# Notes on Antibody Recognition of a Tautomerase Family Protein

The target is a tautomerase family protein from Allobaculum stercoricanis: MDSNWDKKMPHLKVQMYPGRTDAQKEQLAKSLEECMKEVLGSPSSSISIAIEEIPQENWHEEVIEKELKENSNTVVKMPGYPLDK

The starting binder is an antibody Fv, a heavy chain (HC) paired with a light chain (LC): VH: DVQLQESGPSLVKPSQTLSLTCSVTGDSVSRRTWSWIRKFPGNRLEYMGYVNVAGDTFYNPSLKSRISITRDTSKNQYYLDLNSVTTEDTATYYCANYLLQYWGQGTLVTVSA VL: DIVLTQSPATLSVTPGNSVSLSCRASQSVLNYLHWYQQKSHESPRLLIKYASELLSGIPSRFSGSGSGTDFTLSINSVETEDFGMYFCQQDLEDLETFGGGTKLEIK

Residues were numbered sequentially along each chain. The structures and outcomes below were all computed, never measured; they are likely predictions, but unverified ones.

The site was a helix carrying K30, E33, E34, K37 and E38, the turn after it (V39, L40, G41, S42, P43), and S44 and S45 beyond. Charged side chains lined the helix, while the turn offered exposed backbone and small residues. In the starting model, HC T33, Y50 and N52 hydrogen-bonded to backbone around the turn, and HC L99 lay against E34, K37 and E38. LC Y32, K49, Y50, E53 and D91 met the helix's charged residues, and LC L92 paired with S44 and S45. Each variant was compared with the baseline, the best design so far.

## 1. HC Y98K

Had the binder taken on HC Y98K, the predicted result would have been no real change in binding, so the baseline stayed. In CDR-H3, Y98 had rested on target K37, G41 and S42. K98 kept G41 and touched E38 instead of the other two. Lysine's positive charge probably suited acidic E38, offsetting the lost aromatic surface.

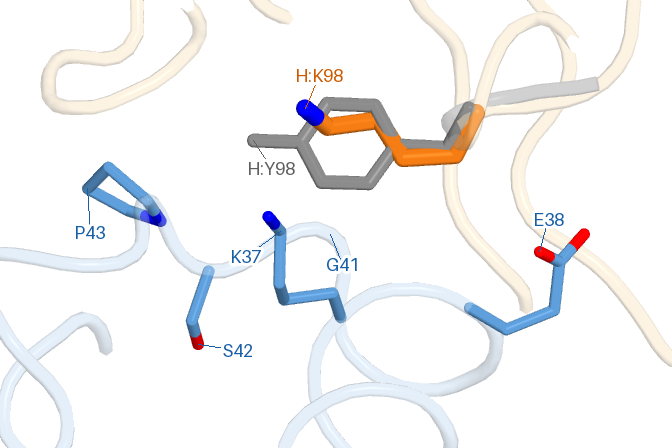
HC Y98K with target residues K37, E38, G41, S42 and P43; the old side chain is gray, the new one orange and the target blue. Only one of the repeated predictions is pictured each time, with dashes for its possible hydrogen bonds; the discussion ignores those that don't recur across predictions.

## 2. LC D94G

The LC D94G variant's predicted grip on the target was about as tight as before, and the baseline was kept. D94, in CDR-L3, had only leaned on target P43. G94, with no side chain, grazed P43 and W5, while HC Y50 now met W5 and LC L92 met S44. The aspartate probably had little to lose, having formed no polar bond.

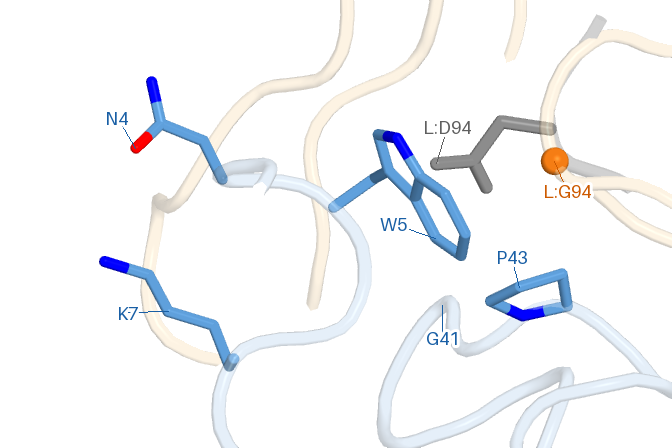
LC D94G with target residues N4, W5, K7, G41 and P43.

## 3. LC Y32L/K49W

LC Y32L/K49W appeared, by prediction, to impair binding badly, and the baseline stood. Y32 (CDR-L1) had hydrogen-bonded to target E33 and covered S44; K49 (framework) had formed a salt bridge with E34. The variant could not be placed reliably on the target, so its contacts cannot be read. Both changes removed polar partners for glutamates, a likely cost, though their shares cannot be separated.

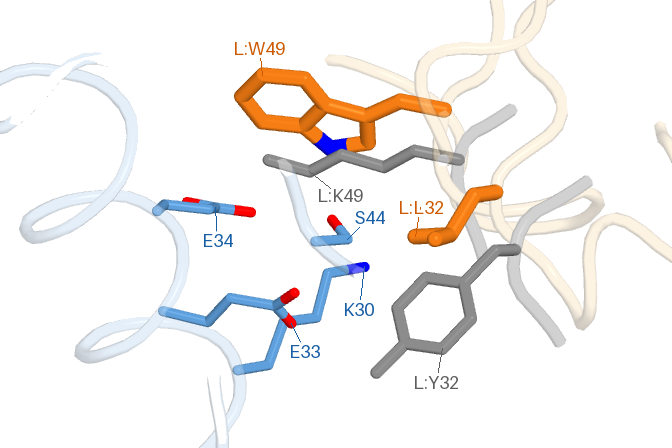
LC Y32L and K49W with target residues K30, E33, E34 and S44.

## 4. HC T33N/T57R

Had the binder taken on HC T33N/T57R, the predicted result would have been a loss of binding; neither mutation was carried forward. In CDR-H1, N33 still bonded to E38's backbone and reached K37's, but lost T33's contacts with G41. In CDR-H2, T57 had hardly met the target, whereas R57 formed a salt bridge with D2. HC N52 lost its bond to L40's backbone. The new salt bridge probably did not repay the contacts lost at the turn.

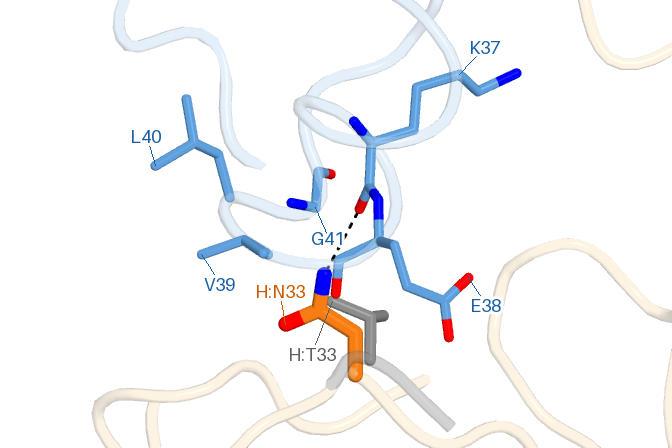
HC T33N with target residues K37, E38, V39, L40 and G41.

## 5. HC R32K/LC D94E

The HC R32K/LC D94E variant's grip was predicted to be tighter than before, and it became the new baseline. K32, in CDR-H1, lay against target E38 as R32 had. E94 kept the contact with P43 and added a salt bridge with K7, while LC L92 also reached S44. Glutamate's longer acidic side chain plausibly helped, but the two mutations were not tested apart.

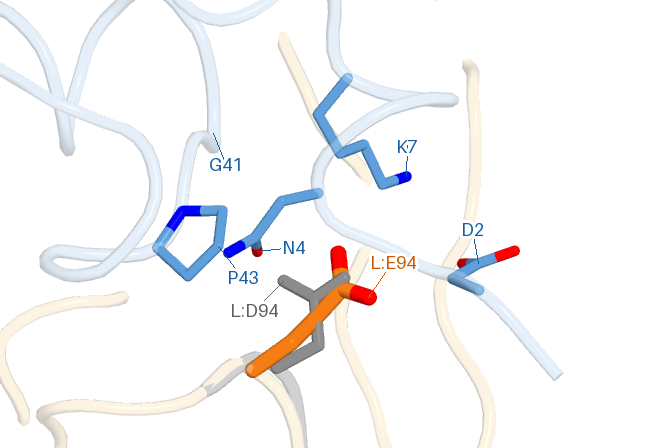
LC D94E with target residues D2, N4, K7, G41 and P43.

## 6. HC L99A/LC Y32S

HC L99A/LC Y32S appeared, by prediction, to impair binding severely, so the baseline remained. L99, in CDR-H3, had covered target E34, K37 and E38, and LC Y32 had bonded to E33 and covered S44. The model found no dependable placement for the variant. Both replacements were much smaller, and the lost surface probably mattered, though the blame cannot be divided.

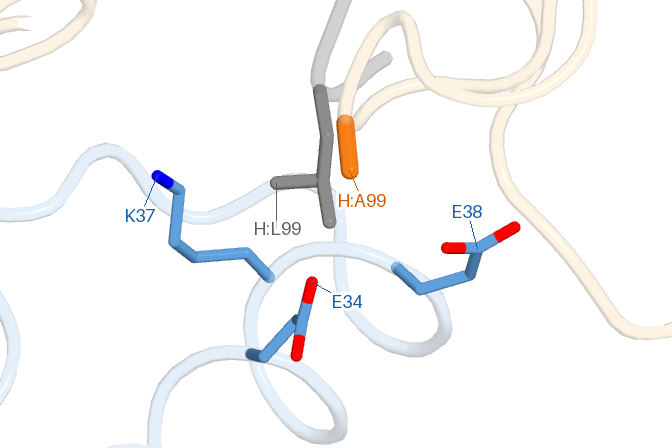
HC L99A with target residues E34, K37 and E38.

## 7. HC T33R/LC L92S

Had the binder taken on HC T33R/LC L92S, the predicted result would have been a large loss of binding, and the baseline was retained. T33 had bonded to E38's backbone and sat against G41; LC L92, in CDR-L3, had covered S44 and S45 while its backbone bonded to both. Again no trustworthy arrangement emerged. Arginine may have been too bulky at position 33, and serine too small at position 92, but the pair leaves this open.

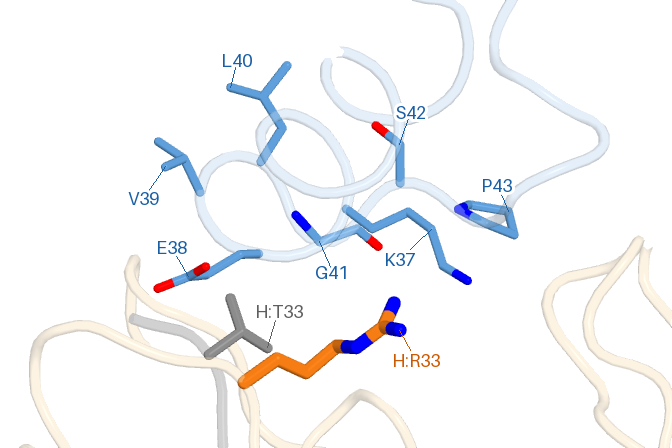
HC T33R with target residues K37, E38, V39, L40, G41, S42 and P43.

## 8. HC V53I/LC E93R

The HC V53I/LC E93R variant's grip was predicted to be neither tighter nor looser than before, so the baseline did not change. In CDR-H2, I53 rested on target V39 just as V53 had, a like-for-like greasy contact. In CDR-L3, E93 had scarcely met P43 and S45, while R93 settled against S45. Two such modest changes would plausibly leave binding where it was.

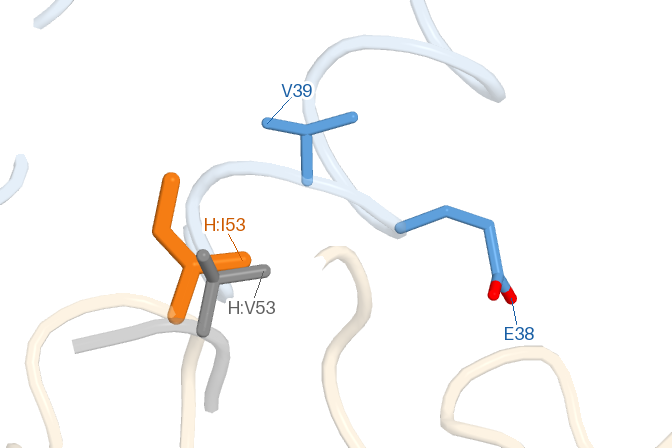
HC V53I with target residues E38 and V39.

## 9. HC L99Q/LC E94N

HC L99Q/LC E94N appeared, by prediction, to impair binding greatly, and the baseline was kept. L99 had covered target E34, K37 and E38; Q99 touched only E34, bonding to its backbone. N94 still met P43 but lost E94's salt bridge with K7, as expected of an uncharged side chain. The loss of greasy cover and of charge may both have contributed.

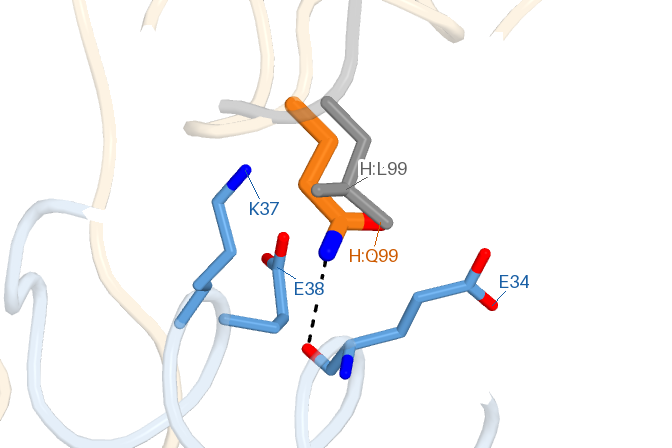
HC L99Q with target residues E34, K37 and E38.

## 10. HC Y50S/T57I

Had the binder taken on HC Y50S/T57I, the predicted result would have been no real change in binding, and the baseline stayed. Y50, in CDR-H2, had bonded to target K7 and to G41's backbone. S50 met W5 instead, and I57 paired with W5 backbone to backbone. The binder also shifted on the target, so new contacts with W5 may have made up for those lost.

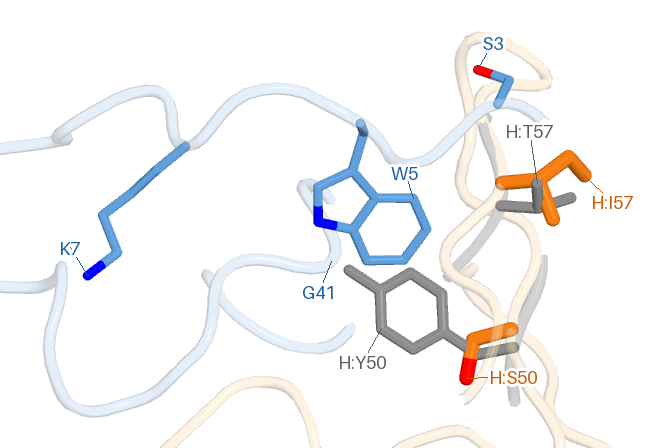
HC Y50S and T57I with target residues S3, W5, K7 and G41.

## 11. HC N97L

The HC N97L variant's grip was predicted to be looser than before, and the mutation was not adopted. In CDR-H3, N97 had only brushed target E38 in this baseline, and L97 did the same. HC Y50 even gained contact with G41. The contacts do not explain the loss.

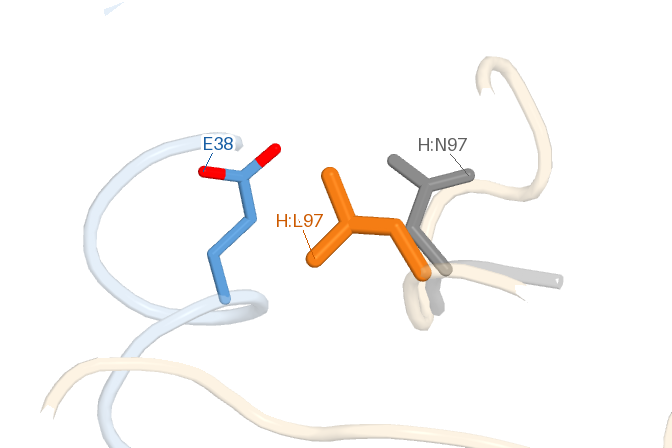
HC N97L with target residue E38.

## 12. HC L99I/Q101K

HC L99I/Q101K appeared, by prediction, to impair binding, so the baseline stood. I99 kept contact with target E38 but gave up E34 and K37. Neither Q101 nor K101 met the target steadily. The branched isoleucine probably covered the helix less well than leucine, although K101 was not tested separately.

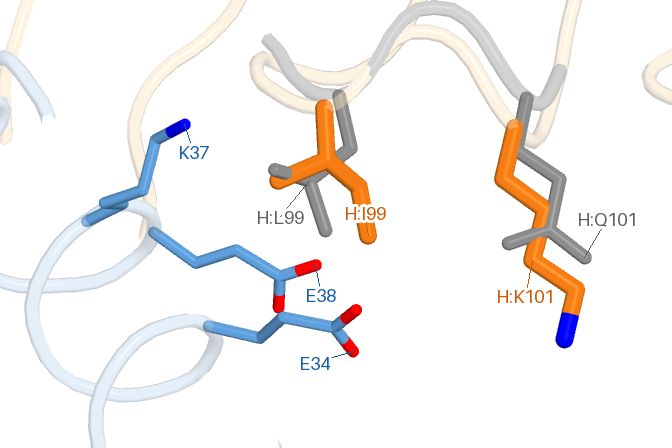
HC L99I and Q101K with target residues E34, K37 and E38.

## 13. LC Y32I/L92I

Had the binder taken on LC Y32I/L92I, the predicted result would have been a loss of binding, and the baseline was unchanged. I32 still touched target S44 but lost both the bond to E33 and the contact with it. I92 kept its backbone bonds to S44 and S45 but not its side-chain packing there. Isoleucine cannot replace tyrosine's hydroxyl, a probable part of the cost.

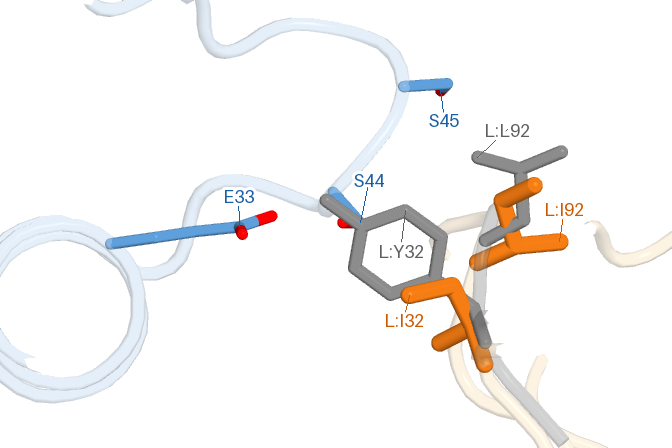
LC L92I and Y32I with target residues E33, S44 and S45.

## 14. HC Y50F/L99F

The HC Y50F/L99F variant's grip was predicted to be looser than before, and the baseline was retained. F50 lay against target G41 but, without a hydroxyl, lost the bonds to K7 and G41's backbone. F99 still covered E34, K37 and E38. Elsewhere, HC K32 gained a salt bridge with E38, while LC K49 lost its own with E34. The missing polar bonds offer a likely, but unisolated, reason.

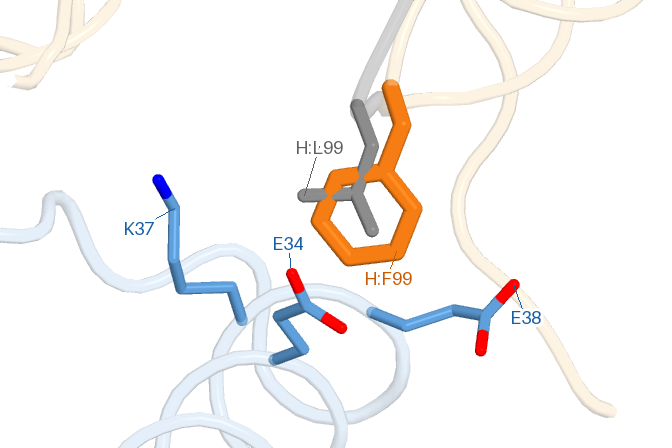
HC L99F with target residues E34, K37 and E38.

## 15. HC Y98R/LC N31I

HC Y98R/LC N31I appeared, by prediction, to improve binding, and both mutations entered the new baseline. R98 kept Y98's contacts with target K37 and G41, added E38, and bonded to G41's backbone. In CDR-L1, N31 had no steady contact, and I31 only skimmed K30. Arginine's positive charge near E38 probably helped, though the pair was not split.

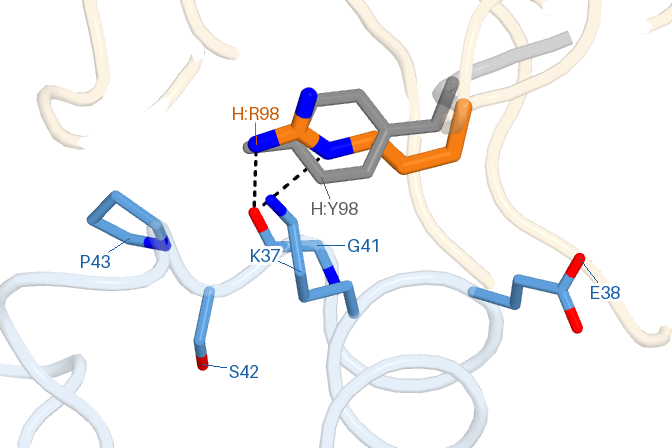
HC Y98R with target residues K37, E38, G41, S42 and P43.

## 16. HC N52Y/LC D91E

Had the binder taken on HC N52Y/LC D91E, the predicted result would have been a loss of binding, so the baseline stayed. N52, in CDR-H2, had bonded to target L40's backbone; Y52 touched L40 and G41 without that bond. In CDR-L3, E91 kept D91's salt bridge with K37 and bonded to S44, but LC L92 lost a backbone bond there. The larger tyrosine probably gave up useful polar contact.

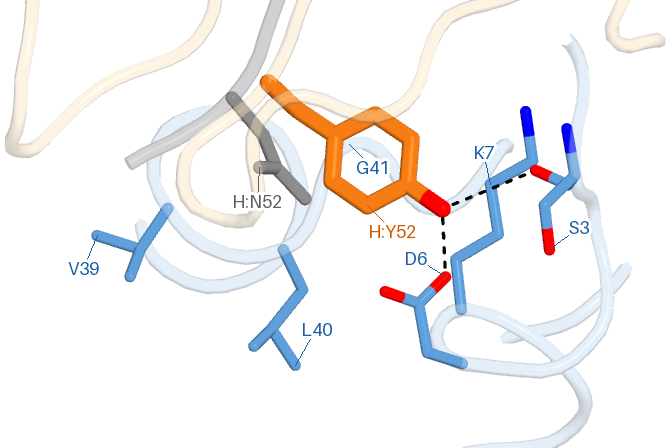
HC N52Y with target residues S3, D6, K7, V39, L40 and G41.

## 17. HC V53Y

The HC V53Y variant's grip was predicted to be tighter than before, and it became the baseline. V53 had rested on target V39 alone. Y53 covered V39 and L40 and paired with V39 backbone to backbone, although HC R98 lost its contact with K37. Tyrosine's broad aromatic surface probably suited this greasy patch.

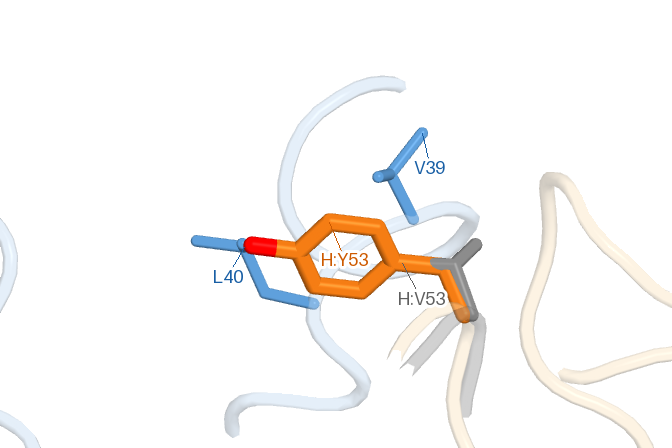
HC V53Y with target residues V39 and L40.

## The best design and its lessons

That variant was the best overall, predicted to bind far better than the starting design. It carried HC R32K, V53Y and Y98R with LC N31I and D94E: VH: DVQLQESGPSLVKPSQTLSLTCSVTGDSVSRKTWSWIRKFPGNRLEYMGYVNYAGDTFYNPSLKSRISITRDTSKNQYYLDLNSVTTEDTATYYCANRLLQYWGQGTLVTVSA VL: DIVLTQSPATLSVTPGNSVSLSCRASQSVLIYLHWYQQKSHESPRLLIKYASELLSGIPSRFSGSGSGTDFTLSINSVETEDFGMYFCQQDLEELETFGGGTKLEIK

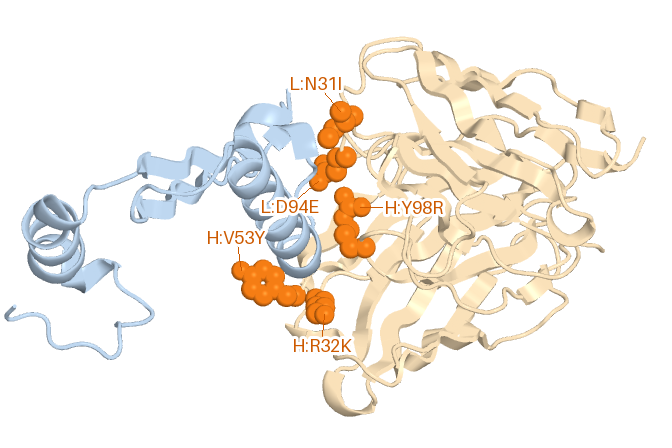
The whole final complex, with the target pale blue, the binder pale orange and the side chains that differ from the start shown as orange spheres.

The predictions favored a binder that covers the helix and follows the backbone of the turn. At HC 99 they favored leucine: alanine, glutamine, isoleucine and phenylalanine all came out worse, though always alongside another mutation. At HC 53 a large aromatic did best; tyrosine improved on valine by itself, whereas isoleucine, tested with LC E93R, made no difference. At HC 98, near E38, lysine matched tyrosine, and arginine came with a gain shared with LC N31I.

Around the turn, small polar residues at HC 33 and 52 fitted the exposed backbone. Asparagine or arginine at 33, and tyrosine at 52, appeared only in losing pairs. HC 50 was less clear: serine was tolerated when the binder shifted, while phenylalanine was part of a loss. HC N97 was best left alone, for reasons the contacts do not show.

On the light chain, tyrosine at 32 answered E33, and leucine at 92 covered S44 and S45; every replacement tried at either position accompanied a loss. Basic K49 and acidic D91 suited E34 and K37, though their replacements were never tested alone. LC 94 was more forgiving: glycine did no harm, and glutamate came with a gain shared with HC R32K. What to avoid, then, is trimming the side chains that cover the helix, crowding the turn, or stripping polar partners from the target's charged residues.